A lone phenylalanine sits among the leucines and charged side chains of this site on a STAS/SEC14 domain-containing protein from Vibrio. The binder is a nanobody (VHH). Every structure and binding outcome described here is predicted by computation, and none is measured.

Target sequence: MITHGITIGLERTDNEVFVSIKAIGKLTHDDYKRLVPMLDSVLEKVEDPKVRVLFDATDFQGWELRAAWDDLKIGISHGSVFDKVALLGSHKWQDVAAKVSNWFMNGEVRSFHEQDEALKWLLS

Starting nanobody: QLQLVESGGGLVQAGGSMRLSCAASRNIDGFLVGWHRQAPGKQRELVAKILGTRISYADSVKGRFTISRDNTKNTVYLQMNSLKVEDTAVYYCAANLLLGETVYWGQGTQVTVSS

The two are predicted to dock like this:
Amino acid sequence: MITHGITIGLERTDNEVFVSIKAIGKLTHDDYKRLVPMLDSVLEKVEDPKVRVLFDATDFQGWELRAAWDDLKIGISHGSVFDKVALLGSHKWQDVAAKVSNWFMNGEVRSFHEQDEALKWLLS
Amino acid sequence: QLQLVESGGGLVQAGGSMRLSCAASRNIDGFLVGWHRQAPGKQRELVAKILGTRISYADSVKGRFTISRDNTKNTVYLQMNSLKVEDTAVYYCAANLLLGETVYWGQGTQVTVSS
């Protein structure tokens, strides 16, 4: 089991891509540098899909070099459009919610305490 | 902690029809549920999947098979029509929570299509 980092999962349908981003432990500067390239790699060669994100912060414990994370932007690089972003977590919520909302331009961001409610919203 | 139980398999003549059922031990809202099959000596392949209202089929079964779900019974069905001998396989139900890492599998049900 990793003690810190970001894992990314993918589920594709015909016109939608569902992406999970799970933040674990205290995220380092190396984790920061890997996030956008990992996401770009997952979305490579996908033309104009709706992207719906589950950002899972339930095991998140903080940021190394916090200022870098404040400036992170996850934009559209291959024609992808962020549609919905579900933020899952229960601690230090305001800090994570503010950053995630800034990272995913053009998407509706909602916060959830329960995974099943987050997923239900992502599927609606 | 999701248990899946398949039923409905058996012997059927080519051209016939059969319906498989996959009963889940709990509510499966938010789960991607799929039917897979494995013929002897071949790799397991996806046949059909359902996620909410989203459905997809393998090309080899389009037009002949229909996946559906009854949320009140936590059950997913596979209606198989116009069966061919090459449809002979063990059919497995599989489910995972959307974006979940754990895939739950049933024990499988044998479908045998005779000429």

Numbering is sequential along each chain, with no antibody scheme, and residues belong to the binder unless marked as the target's. That phenylalanine, target F18, lies on a strand, while a neighboring helix presents target L119 and L123. At the start, CDR3 touches the helix through L97, the strands through L99, and both through L98. In CDR2, R54 forms a salt bridge with target E16. Each candidate is made from the best design so far, called the parent, and compared with it.

## Candidate 1: L98→V

With L98→V in CDR3, predicted affinity decreases. The leucine lies against target E11, F18, L119 and L123, whereas the valine variant has no reliably modelled pose. Valine is shorter and branches closer to the backbone, so it may be unable to span strand and helix. L98 stays.

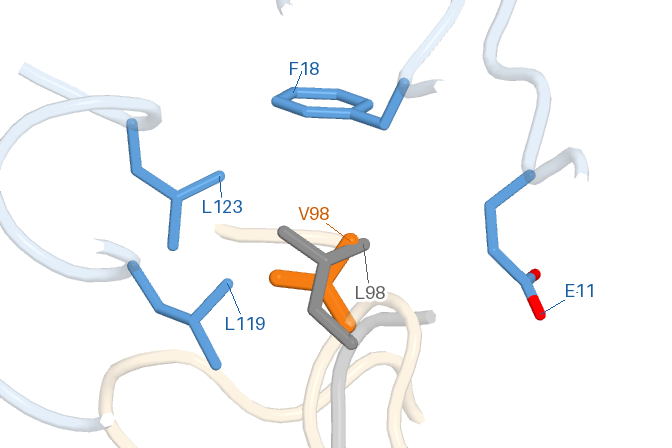
L98→V beside target E11, F18, L119 and L123, with the old side chain in gray, the new one in orange and target residues in blue. Dashes in these pictures mark polar contacts in a single prediction; the text counts only contacts that most of the models share.

## Candidate 2: N96→R

N96→R in CDR3 is expected to enhance affinity greatly. Asparagine only grazes target E11, but the longer, positively charged arginine forms a salt bridge with it. Elsewhere, the L99 backbone gains a hydrogen bond to target E11 and R26 pairs with target D116, so the benefit may be spread across the interface. This candidate becomes the parent.

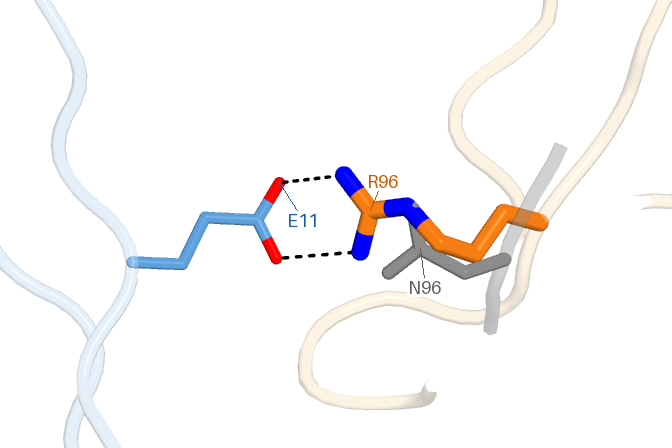
N96→R next to target E11.

## Candidate 3: G30→V

G30→V in CDR1 makes computed binding go up. Glycine hardly reaches the target helix, while valine rests on its D116, L119, K120 and L123. A small hydrophobic side chain probably fills unused space here, outweighing the contact that L99 loses with target L10. V30 is carried forward with R96.

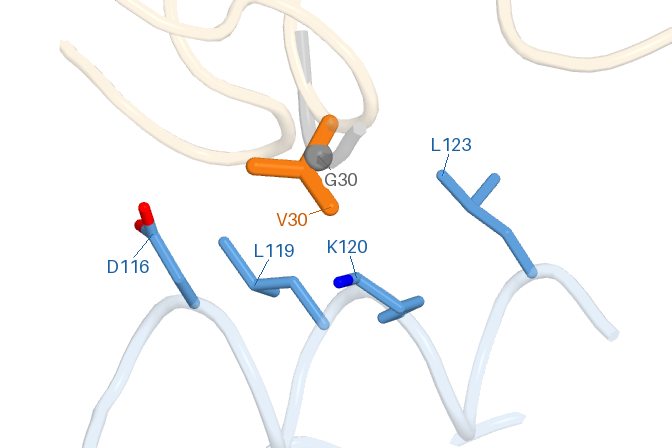
G30→V with target D116, L119, K120 and L123.

## Candidate 4: R54→K + L97→I + L99→V

For R54→K + L97→I + L99→V, predicted affinity decreases sharply. K54 touches target T13 but loses arginine's salt bridge to target E16 and hydrogen bond to the target L123 backbone. I97 keeps the same partners, while V99 gives up target V19 and L54 and the backbone hydrogen bond to target E11. Conservative as they look, the mutations at 54 and 99 are the likelier causes, and the parent stands.

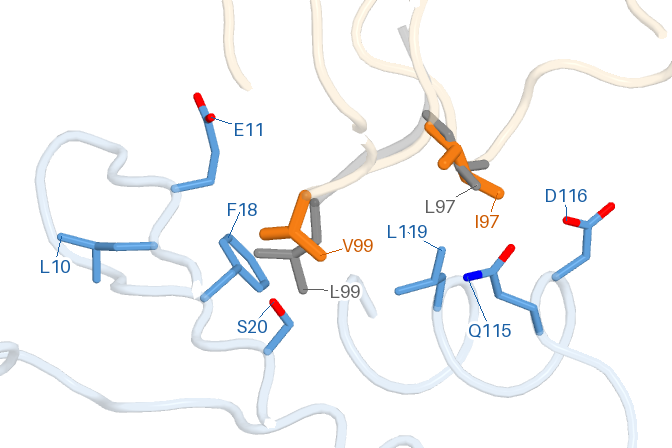
L99→V and L97→I among target L10, E11, F18, S20, Q115, D116 and L119.

## Candidate 5: R26→I + V30→Y + R54→F

R26→I + V30→Y + R54→F is expected to reduce affinity greatly. The set removes the arginines that pair with target D116 and E16, and puts a large ring where valine meets the helix. Lost charge pairing and crowding are both plausible, but there is no dependable pose to check them against. None of these mutations is kept.

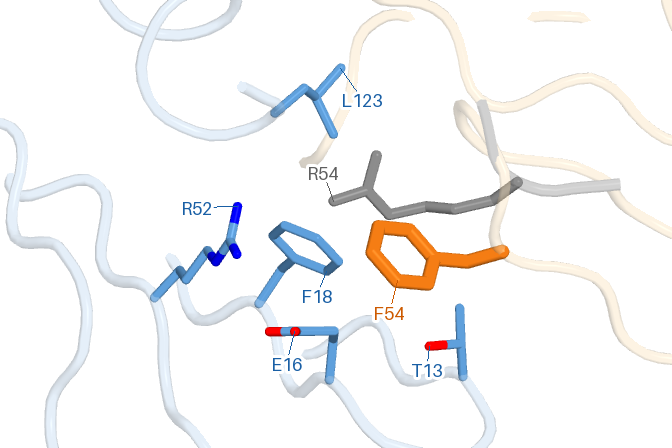
R54→F near target T13, E16, F18, R52 and L123.

## Candidate 6: V30→W + R54→Q + L97→G

With V30→W + R54→Q + L97→G, computed binding goes down steeply, and the set is dropped. The nanobody cannot be placed with confidence. Judging from the parent, glycine removes the side chain lying on target Q115 and L119, glutamine lacks the charge to pair with target E16, and tryptophan may be too bulky at 30.

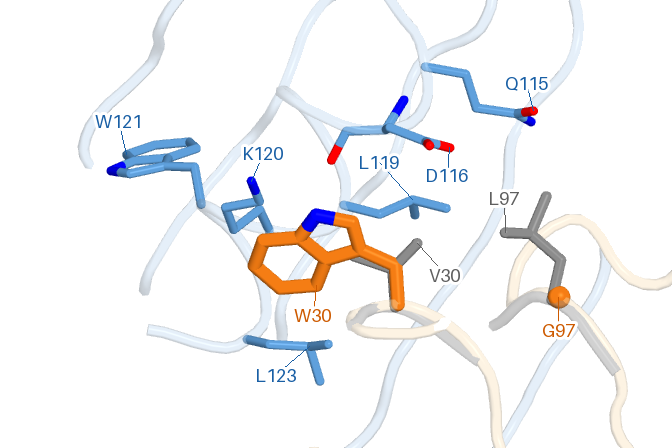
V30→W and L97→G laid onto the parent's pose, with target Q115, D116, L119, K120, W121 and L123.

## Candidate 7: R96→N

The reversal R96→N leaves predicted affinity about the same. Target E11 loses both the salt bridge and the hydrogen bond from the L99 backbone, while R54 picks up target T13 and L99 regains target L10. Arginine's large earlier benefit thus seems to depend on context, perhaps mattering less once V30 supports the interface. The parent keeps R96.

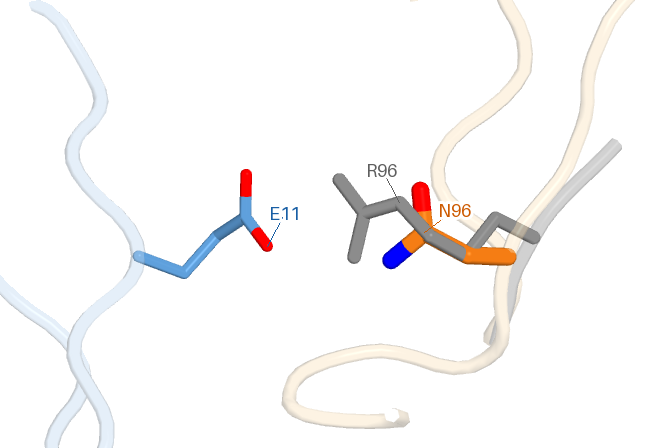
R96→N beside target E11.

## Candidate 8: L99→Y

L99→Y in CDR3 is expected to reduce affinity. Tyrosine retains leucine's packing partners, reaches target L119 and L122, and hydrogen bonds to the backbone of target V19 and R52. However, the backbone bond to target E11 disappears, as do the D29 salt bridge to target K120 and the V30 contact with target D116. Accommodating the ring may disturb CDR1's hold on the helix. L99 remains.

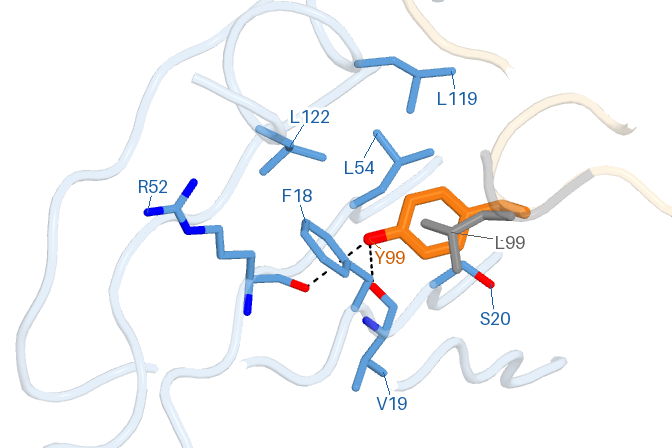
L99→Y among target F18, V19, S20, R52, L54, L119 and L122.

## Candidate 9: D29→Q + L51→E + L99→W

After D29→Q + L51→E + L99→W, predicted affinity decreases by a wide margin. No trustworthy pose emerges, so the explanation is tentative. The mutations neutralize the partner of target K120, place a charge where L51 meets the hydrophobic target L123, and enlarge the side chain facing the strands. Any of these could contribute, and the parent is unchanged.

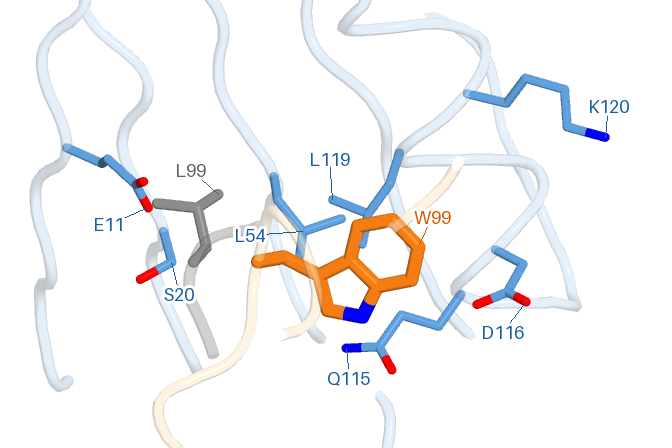
L99→W laid onto the parent's pose, with target E11, S20, L54, Q115, D116, L119 and K120.

## Candidate 10: L98→F

With L98→F, computed binding holds roughly steady. Phenylalanine covers target E11, F18, L119 and L123 just as leucine does, although L99 loses touch with target V19. Set beside the valine result, this suggests that position 98 needs hydrophobic reach and has room for a ring. Leucine stays in the parent.

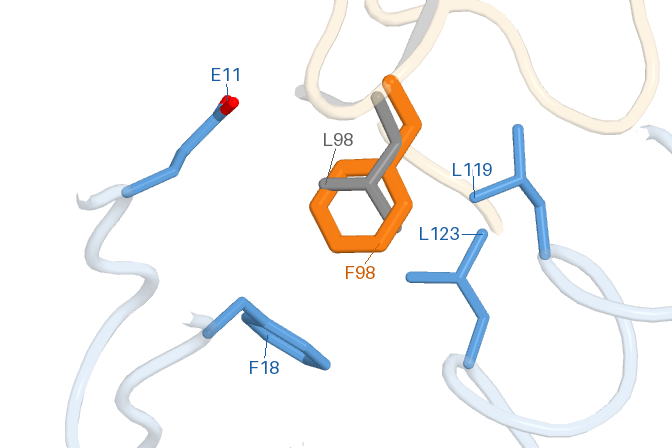
L98→F with target E11, F18, L119 and L123.

## Candidate 11: D29→W

D29→W in CDR1 is expected to leave affinity essentially unchanged. The salt bridge to target K120 goes, and tryptophan only brushes target K120 and L123. That charge pair may be worth little by itself, as is common where water competes for the charges. The mutation is not adopted.

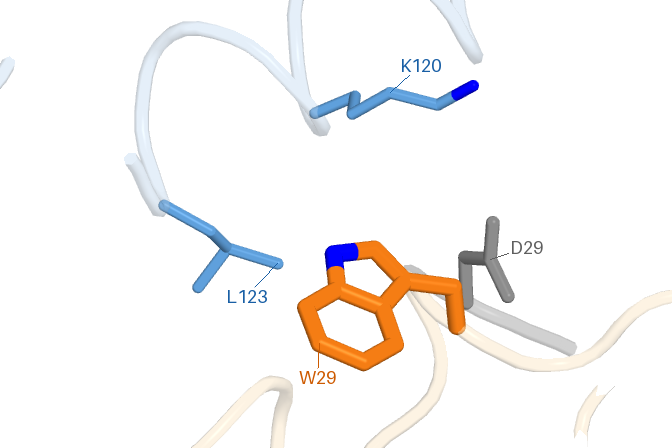
D29→W near target K120 and L123.

## Candidate 12: R54→H

R54→H in CDR2 makes computed binding go down. Histidine touches target T13 and hydrogen bonds to target E16, but lacks the salt bridge and the bond to the target L123 backbone. Arginine's reach and charged tip appear to be worth the cost of sitting near the positive target R52, and R54 is retained.

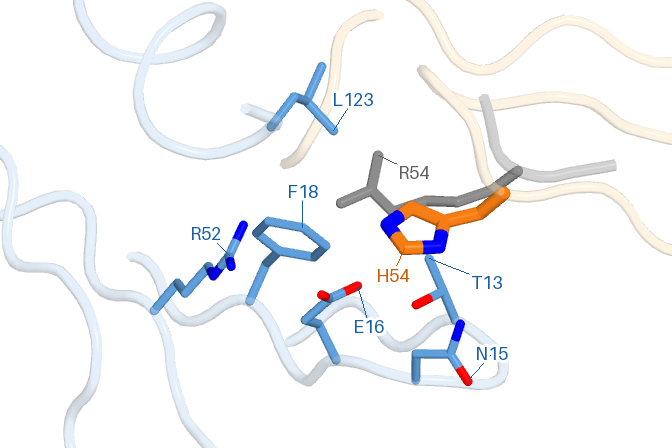
R54→H among target T13, N15, E16, F18, R52 and L123.

## Candidate 13: V30→L + L32→H + R54→W

For V30→L + L32→H + R54→W, predicted affinity decreases greatly. W54 trades arginine's polar bonds for packing on target T13, E16, V17, F18 and R52. L30 misses target L123, and H32, like leucine, scarcely meets target E11.

The nanobody also shifts, bringing K49 to target R12 and T13 and S56 to target D14. R26 and D29 lose their salt bridges to the helix, and L97 leaves target L119. The new contacts apparently cannot replace that hold on the helix, and the parent stands.

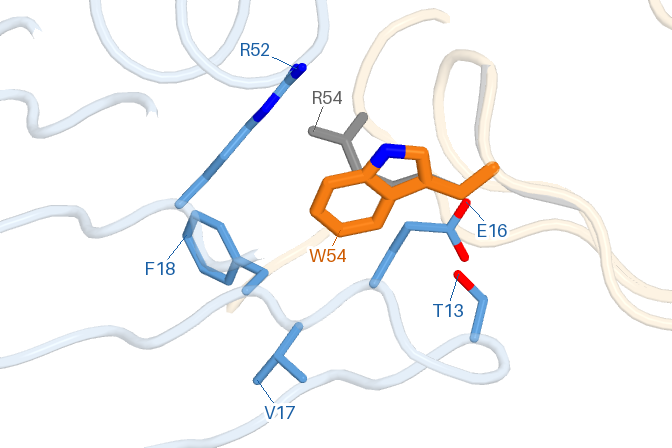
R54→W with target T13, E16, V17, F18 and R52, the old binder laid onto the new pose.

## Candidate 14: L51→I

L51→I in CDR2 makes little difference to predicted affinity. Both isomers lie against target L123, so either hydrophobic shape seems to serve. The D29 salt bridge to target K120 drops out, again with no evident cost. L51 stays.

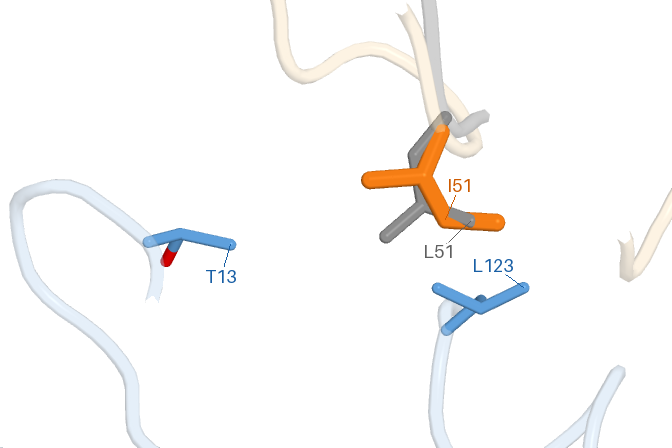
L51→I beside target T13 and L123.

## Candidate 15: D29→E + T53→D + L97→K

D29→E + T53→D + L97→K is expected to enhance affinity. K97 preserves the packing on target L119 while adding a hydrogen bond to target Q115 and a salt bridge to target D116. Lysine's hydrocarbon stem and charged tip plausibly suit this boundary between nonpolar and polar surface.

E29 keeps the salt bridge to target K120 and now lies against it too, D53 in CDR2 makes no lasting target contact, and R54 gains target T13 as V30 loses target D116. No mutation can be credited alone, and all three pass into the new parent.

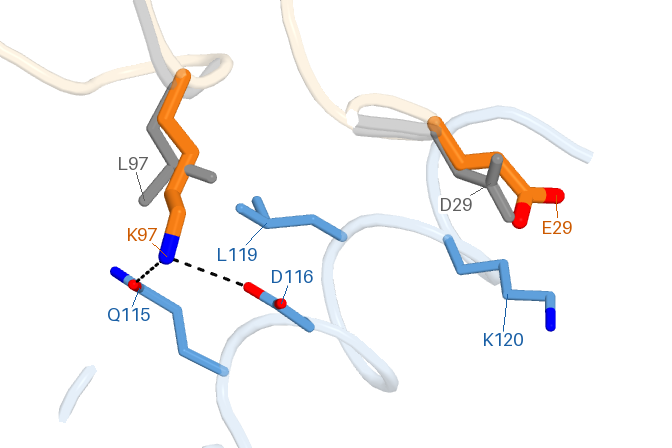
L97→K and D29→E with target Q115, D116, L119 and K120.

## Candidate 16: L99→V

With L99→V alone, computed binding goes down sharply. Valine touches target S20, L54 and L119, but loses target F18 and V19 and the backbone hydrogen bond to target E11. The shorter side chain probably seats poorly on the strands, and a new R54 contact with target F18 does not make up for it. Leucine is kept.

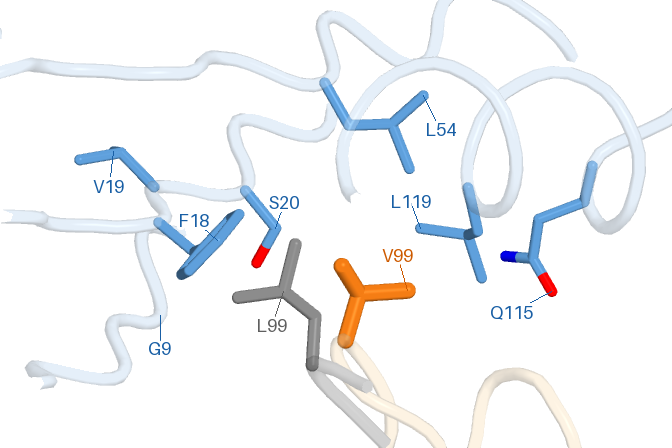
L99→V among target G9, F18, V19, S20, L54, Q115 and L119.

## Candidate 17: L99→W

With L99→W alone, predicted affinity decreases. Tryptophan adds target G9, L10 and L119 to leucine's partners and hydrogen bonds to the target F18 backbone. Yet the backbone bond to target E11 is lost, and L98 comes off target L123. As with tyrosine, extra bulk seems to unsettle other contacts, so L99 stays.

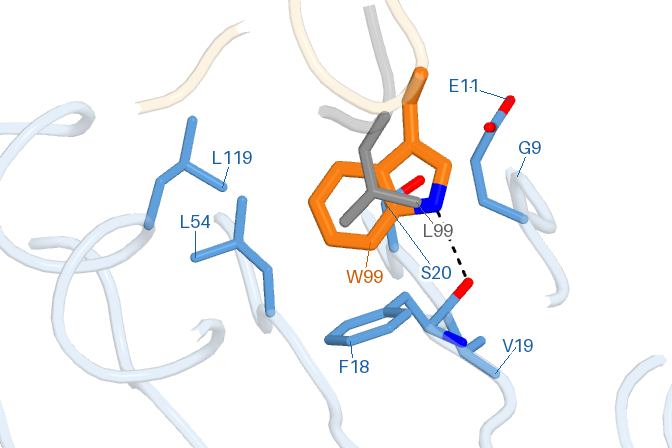
L99→W with target G9, E11, F18, V19, S20, L54 and L119.

## Candidate 18: L32→E + T102→E + V103→I

L32→E + T102→E + V103→I leaves computed binding about level. E32 in CDR1 brings a negative charge near target E11 with no apparent penalty, which the contacts do not explain. Positions 102 and 103 in CDR3 have no consistent contact with the target before or after. The set is not carried forward.

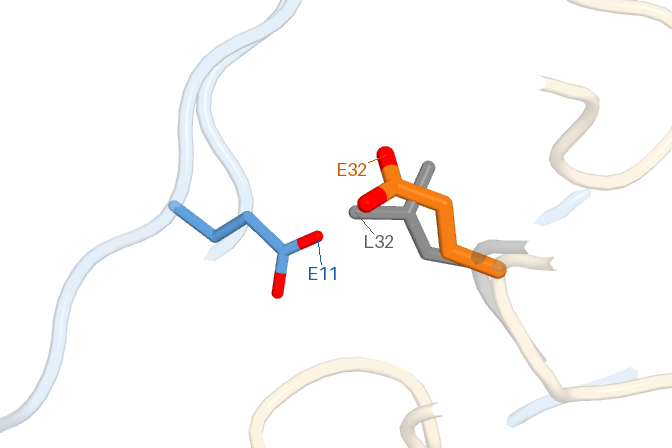
L32→E next to target E11.

## Candidate 19: L51→N + K97→Y + L98→W

L51→N + K97→Y + L98→W is expected to reduce affinity greatly. N51 all but leaves target L123, Y97 replaces the salt bridge to target D116 with a hydrogen bond, and W98 loses target E11. V30 and R54 also stop packing against target L123, and R54 against target E16. Poorer coverage of target L123 may explain much of the drop, though the mutations are not separated. The parent holds.

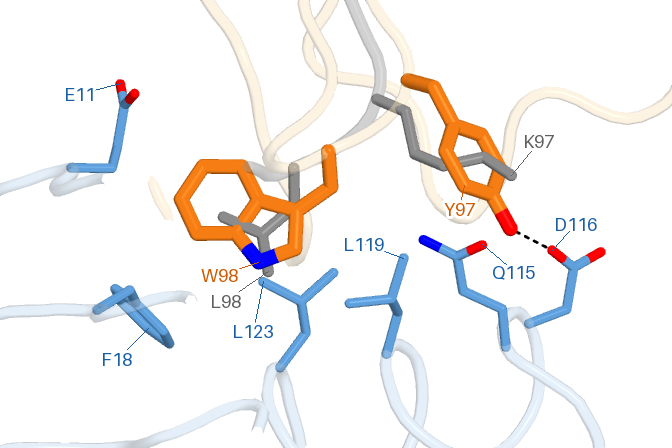
L98→W and K97→Y among target E11, F18, Q115, D116, L119 and L123.

## The best design and what the target favors

Candidate 15 is the best overall, with predicted affinity far above that of the start. It carries D29→E + G30→V + T53→D + N96→R + L97→K.

Final sequence: QLQLVESGGGLVQAGGSMRLSCAASRNIEVFLVGWHRQAPGKQRELVAKILGDRISYADSVKGRFTISRDNTKNTVYLQMNSLKVEDTAVYYCAARKLLGETVYWGQGTQVTVSS

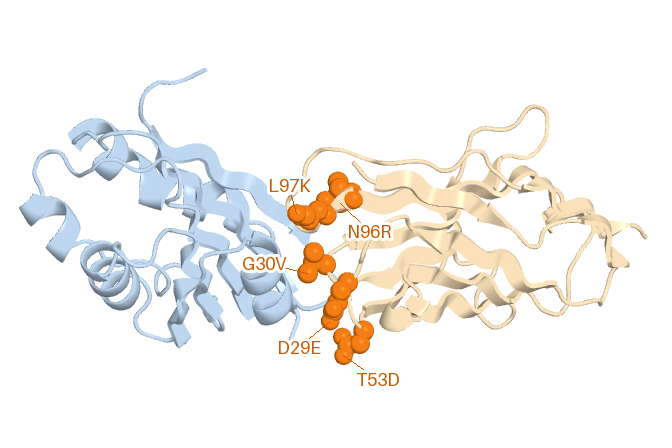
The whole final complex, with the target in pale blue, the binder in pale orange and side chains that differ from the start as orange spheres.

The predictions favor a hydrophobic center with closely matched side chain sizes. Position 99 prefers leucine against target F18, V19, S20 and L54, since valine, tyrosine and tryptophan all do worse. Position 98 takes leucine or phenylalanine to span strand and helix. Valine at 30 and leucine or isoleucine at 51 cover the helix around target L123.

Around that center, the predictions favor complementary charges. The clearest case is arginine at 54, which reaches both target E16 and the target L123 backbone. Arginine at 96 pairs with target E11, although its benefit depends on the background. R26 and K97 face target D116, but neither is tested alone, and the acidic partner for target K120 at position 29 appears optional.

The changes to avoid, according to these models, are shortening 98 or 99, putting a large aromatic at 99, replacing R54, and combinations that uncover target L123 or draw the nanobody off the helix.